Editing a nanobody against UPF0235 protein CFH03_01348

The target was UPF0235 protein CFH03_01348, from unclassified Alphaproteobacteria: MADSSPFSKAPGGTFLNLRLTPKASENRIGPVVTDADGEAVLKVAVTAPPEDGKANKAMIKLLAQSWRLPKIALSVKKGATGQRKTLLIDAPVAELLKRVDKNS

The starting nanobody, numbered sequentially along its chain, was: QVQLAESGGGLVQPGGSLRLSCSASGGTSSIQAMGWYRQAPGKQRELVASIQMDSSGRTNYADSVKGRFTISRDNVEKRVYLEMNNLKPEDTAVYYCNAGTLIRVYWGQGTQVTVSS

Every structure and binding outcome here came from computation, not experiment.

The first variant, S30K, probably made no real difference to modelled binding. In CDR1, the binder's S30 had no steady partner, while the longer lysine reached target D101 and N103. However, binder Q32 left target P31 and binder R104 left target S5, possibly cancelling any gain. The starting design remained the incumbent, the best design so far.

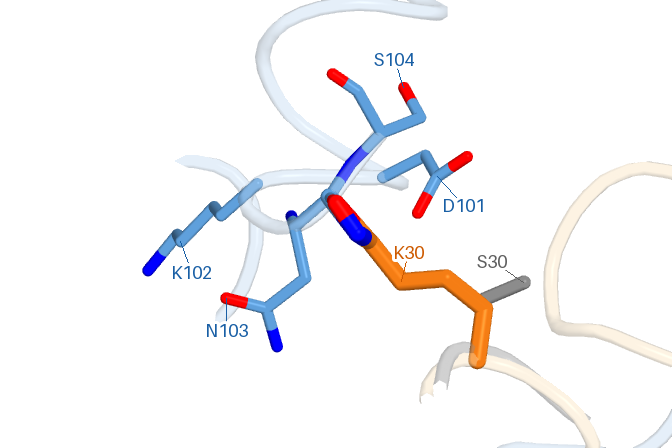
S30K beside target D101, K102, N103 and S104, with the old side chain gray, the new one orange and target residues blue. These views use one predicted model apiece and draw its polar contacts as dashes; a bond that most other predictions lack is treated as absent in the text.

R104E was predicted to be unfavorable. This CDR3 arginine had hydrogen-bonded to the backbone of target D3. Glutamate still lay against target S4 and S5 but lost that bond, and binder Y106 and W107 also let go of D3. A negative charge may be unwelcome so near an aspartate.

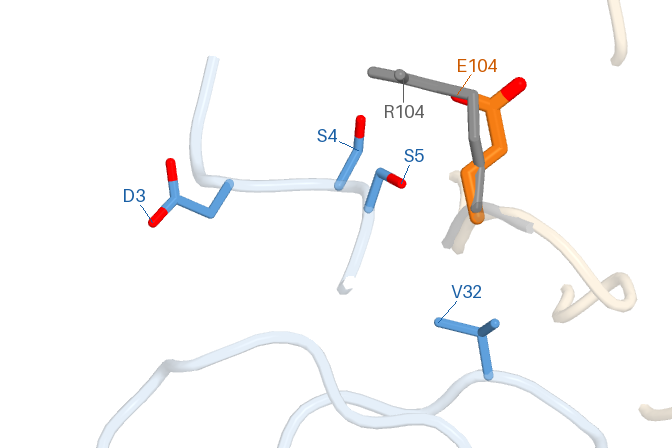
R104E with target D3, S4, S5 and V32.

Edited by Q32E+Y106L, the binder was expected to bind less strongly. Both the CDR1 glutamate and the CDR3 leucine kept their predecessors' contacts, with target P31 and D3 respectively. Binder R104 lost its hold on target D3 and S4, but neither edit could be singled out as the cause.

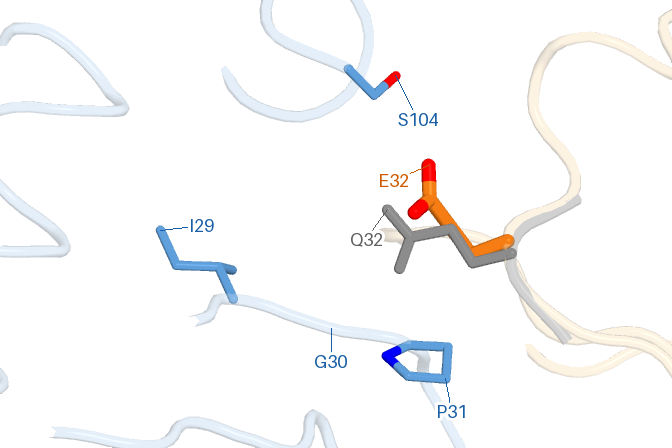
Q32E with target I29, G30, P31 and S104.

L102S+V105I probably impaired modelled binding severely. In CDR3, serine traded leucine's nonpolar contact with target I29 for a hydrogen bond to target S104. Isoleucine kept the backbone bond to target S4 and spread across target V32, V33, T34 and A40, while binder W107 came away from T34. Lost burial or crowding could each have contributed.

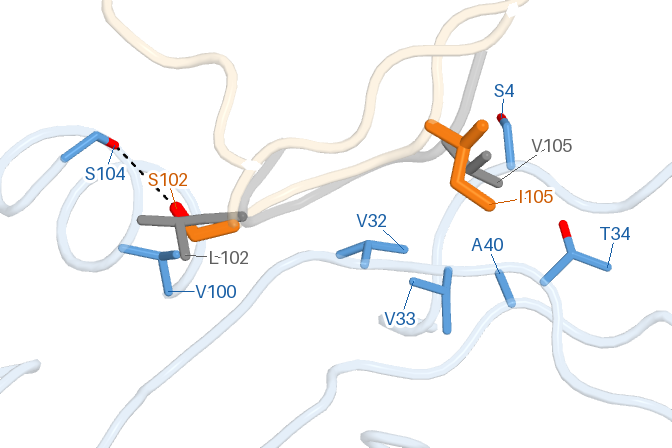
V105I and L102S with target S4, V32, V33, T34, A40, V100 and S104.

I103N+R104S came out as unfavorable in the prediction. The binder's I103 had nestled among target F7, L97 and V100. Asparagine kept F7 and hydrogen-bonded to target D101, but gave up L97 and V100, while serine at 104 only grazed the target. The new polar bond apparently could not repay the lost contacts.

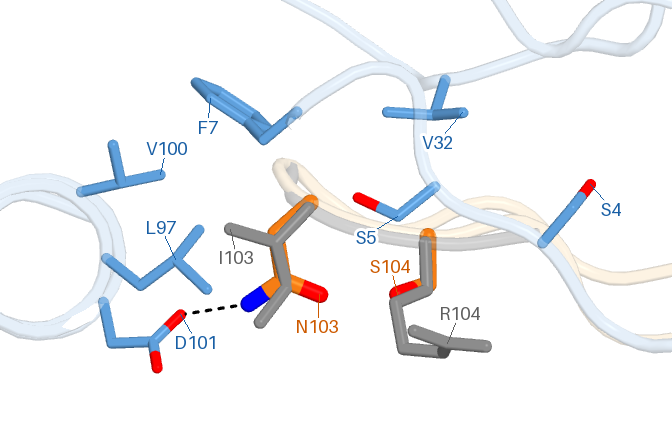
I103N and R104S with target S4, S5, F7, V32, L97, V100 and D101.

With T101F, the binder was predicted to bind far less strongly. This CDR3 position kept its backbone-to-backbone hydrogen bond with target V32, and the ring found no partner. Binder R104 switched its hydrogen bond from target D3 to S4, and binder Y106 and W107 lost D3, suggesting that the bulk disturbed the loop.

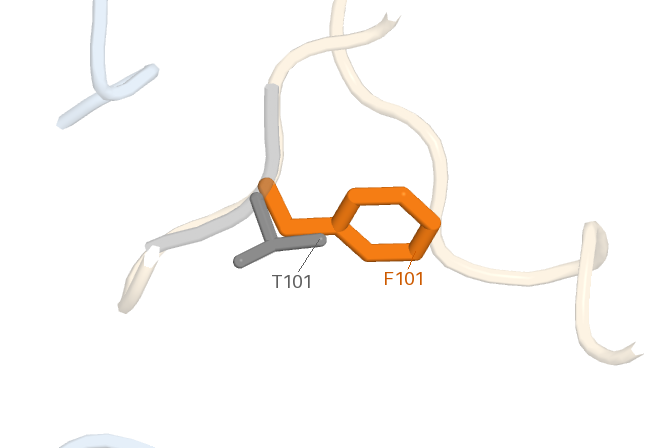
T101F, with no target residue near enough to be drawn.

T101W probably did great harm to modelled binding. The complex could not be placed with confidence, leaving no contacts to compare with threonine's bond to target V32. Together with the phenylalanine result, this suggested that binder position 101 tolerates large rings poorly.

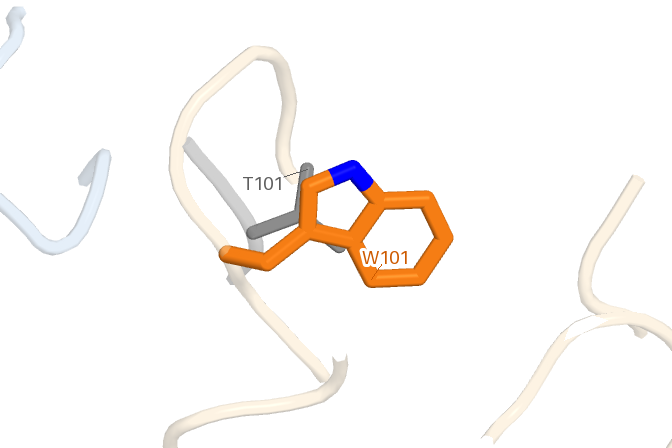
T101W, with no target residue within drawing range.

G100L was computed to be strongly unfavorable. The CDR3 glycine had only brushed target P31 and V32. Leucine pressed against P31, but binder A33 lost that same proline, and binder R104 and W107 lost their links to target D3 and T34 respectively. A side chain here may wedge the surfaces apart.

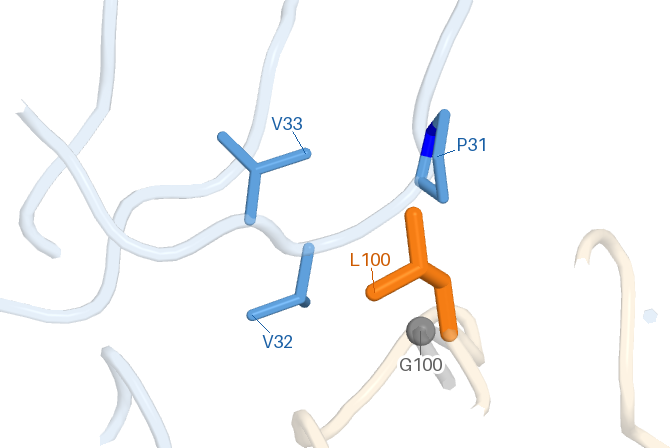
G100L with target P31, V32 and V33.

Given R104L, the binder was expected to hold the target less tightly. Leucine preserved the contacts with target S4 and S5 but not the hydrogen bond to target D3, and binder I103 slipped off target V100. Since leucine is neutral, repulsion could not be the only way to lose ground here.

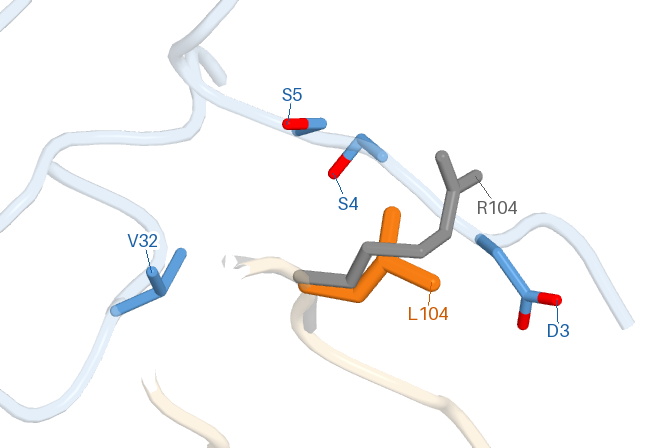
R104L with target D3, S4, S5 and V32.

L102V+I103Q probably weakened modelled binding. Valine touched target V100 instead of I29. Glutamine hydrogen-bonded to target D101 and the L97 backbone but abandoned F7 and V100, and binder V105 lost target V32. Once more, polar bonds seemed a poor exchange for nonpolar burial, although the edits were not separated.

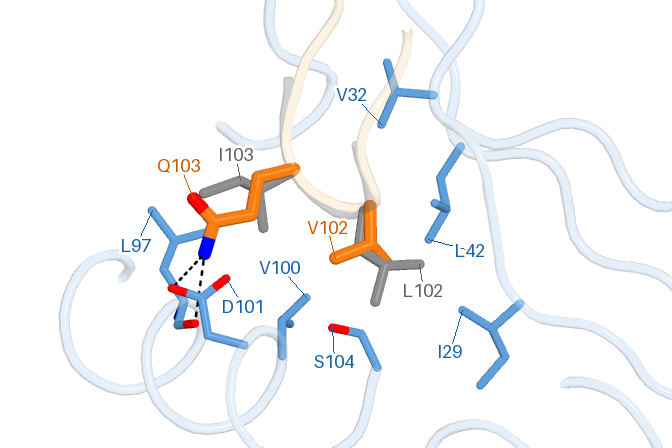
I103Q and L102V with target I29, V32, L42, L97, V100, D101 and S104.

L102N+I103L was predicted to be highly unfavorable. Asparagine merely skimmed the largely nonpolar surface where leucine had met target I29. Leucine at 103 retained target L97 and V100 and reached D101, but missed F7. Either polarity at 102 or altered branching at 103 might have spoiled the fit.

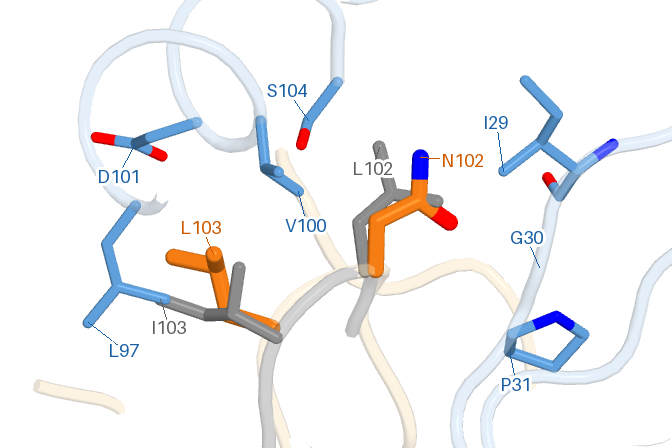
I103L and L102N with target I29, G30, P31, L97, V100, D101 and S104.

Edited by Q52D+R104M, the binder was predicted to bind more strongly. In CDR2, Q52 had lacked a steady partner, whereas aspartate formed a salt bridge with target R28. Methionine gave up arginine's hydrogen bond but lay along target D3, S4 and S5, keeping a D3 contact that leucine had missed. Charge pairing and a flexible side chain were both plausible contributors. This variant became the incumbent.

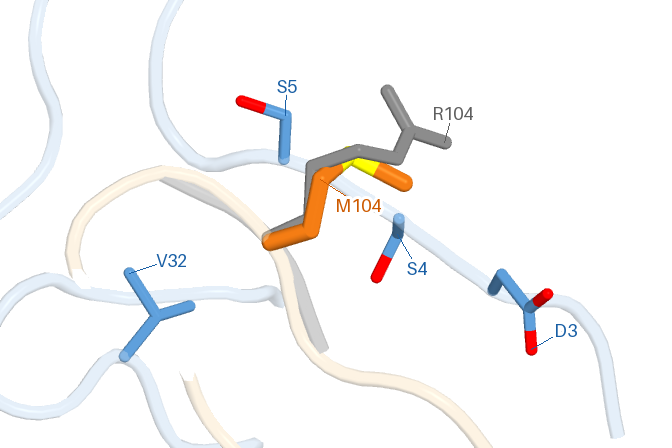
R104M with target D3, S4, S5 and V32.

V105Q probably improved modelled binding. Like valine, glutamine touched target V32 and made the backbone bond to target S4. It added hydrogen bonds to S4 and to target T34, including its backbone, while the framework's Y37 and W107 gained contacts with target T34 and A2 respectively. An amide seemed well suited to these small hydroxyl-bearing neighbors, and the edit was carried forward.

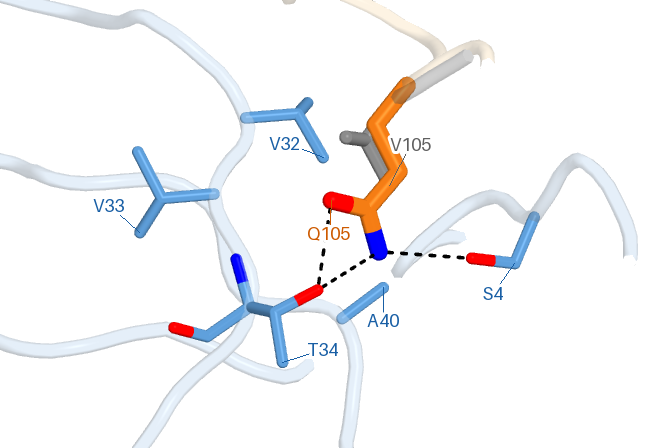
V105Q with target S4, V32, V33, T34 and A40.

A33E+G100S was computed to be markedly unfavorable. The CDR1 glutamate touched target P31, as alanine had. Serine also met P31 and hydrogen-bonded to the target V32 backbone, but binder Y37 and W107 lost their bonds to target T34 and A2. As with G100L, added bulk near the proline may have shifted the binder, though either edit could be responsible.

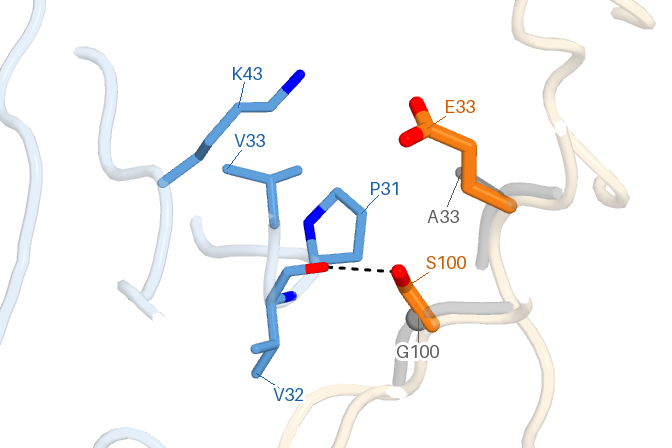
G100S and A33E with target P31, V32, V33 and K43.

With S30K+L102T, the binder was expected to grip the target more tightly. Where serine had been idle, lysine now hydrogen-bonded to the backbones of target D101 and S104. Threonine exchanged target I29 for V100, and binder Q32 gained a bond to the I29 backbone and a contact with target G30. S30K alone had been neutral in the starting design, so the smaller threonine may have helped CDR1 settle in, though it was never tried alone. Both edits joined the incumbent.

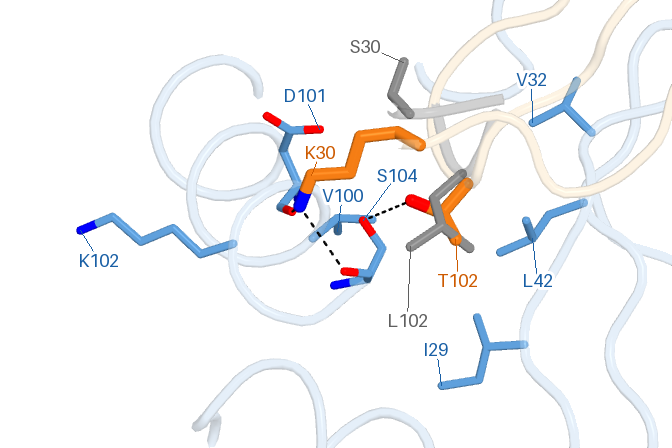
L102T and S30K with target I29, V32, L42, V100, D101, K102 and S104.

T102L+Q105L probably impaired modelled binding greatly. Leucine at 102 returned to target I29, while binder K30 lost target S104 and binder Q32 lost I29 and G30. Leucine at 105 covered target V32, V33, T34 and A40 but could not replace glutamine's side-chain hydrogen bonds. More nonpolar surface apparently did not offset these losses.

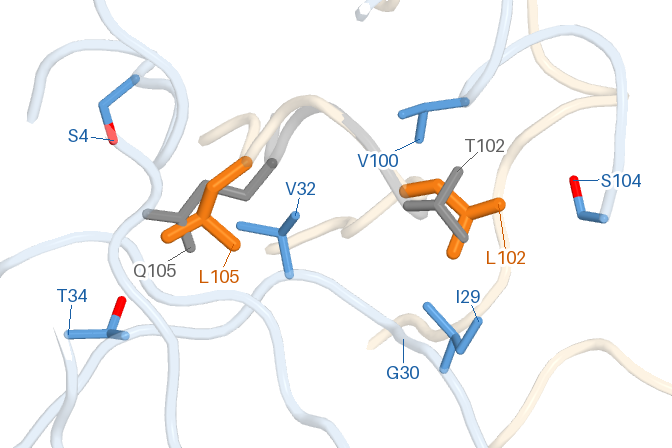
Q105L and T102L with target S4, I29, G30, V32, T34, V100 and S104.

Q32L+G100F was predicted to be deeply unfavorable. No reliable arrangement of the complex emerged, so contacts could not explain the result. Leucine lacks the amide with which binder Q32 could bond to target I29, and a ring at 100 might crowd target P31.

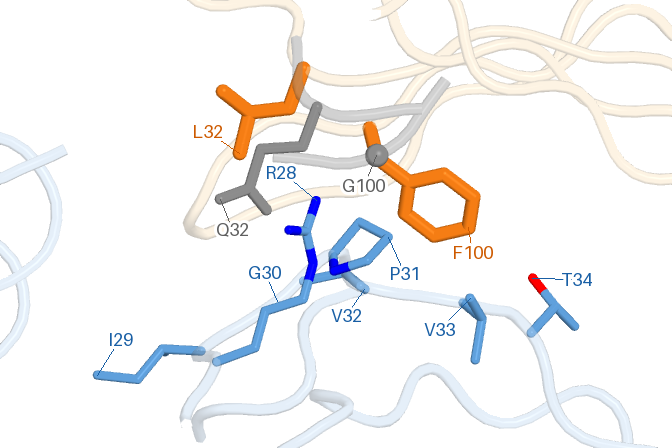
Q32L and G100F with target R28, I29, G30, P31, V32, V33 and T34.

Edited by T102L+I103T, the binder was expected to bind less strongly. Threonine at 103 kept target F7, L97 and V100 but lost D101. Leucine at 102 regained target I29, and again binder K30 lost target S104 and binder Q32 lost I29 and G30. That recurrence hinted that leucine competes with CDR1 for space.

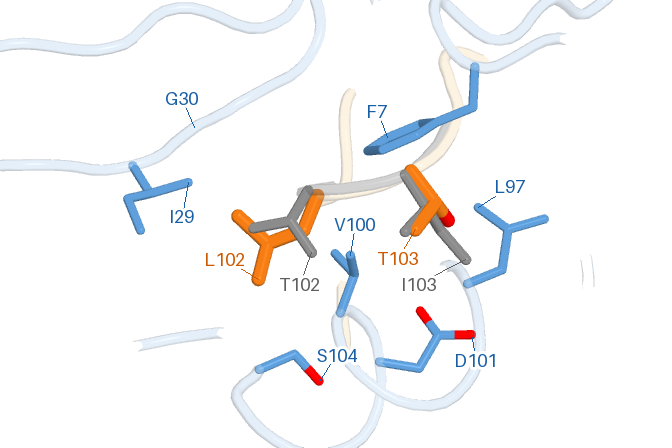
I103T and T102L with target F7, I29, G30, L97, V100, D101 and S104.

The best design overall carried S30K+Q52D+L102T+R104M+V105Q. It had a confidently modelled interface and was predicted to bind far better than the start: QVQLAESGGGLVQPGGSLRLSCSASGGTSKIQAMGWYRQAPGKQRELVASIDMDSSGRTNYADSVKGRFTISRDNVEKRVYLEMNNLKPEDTAVYYCNAGTTIMQYWGQGTQVTVSS

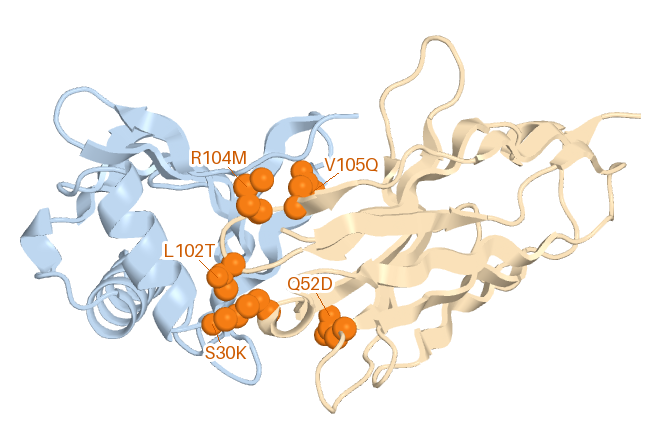
The final complex, with the target pale blue, the binder pale orange and the changed side chains as orange spheres.

For this target, the predictions favor an interface carried by the binder's CDR3, with backbone bonds from positions 101, 103 and 105 to target V32, S5 and S4. They favor isoleucine at 103 against target F7, L97 and V100, and glutamine at 105 to hydrogen-bond with target S4 and T34, the only gain traced to a single edit. Two pairs also fared well: aspartate at 52 facing target R28 with methionine at 104 along target D3 to S5, and lysine at 30 reaching the target's C-terminal backbone with threonine at 102. Binder Q32 and the framework's Y37 and W107 supported the edges.

The predictions argue against large rings at binder position 101 and glutamate or leucine at 104. Every variant that replaced binder G100 or I103, or put isoleucine or leucine at 105, also lost ground, though most carried a second edit. Extra contacts tended to disappoint when they came at the expense of neighboring ones.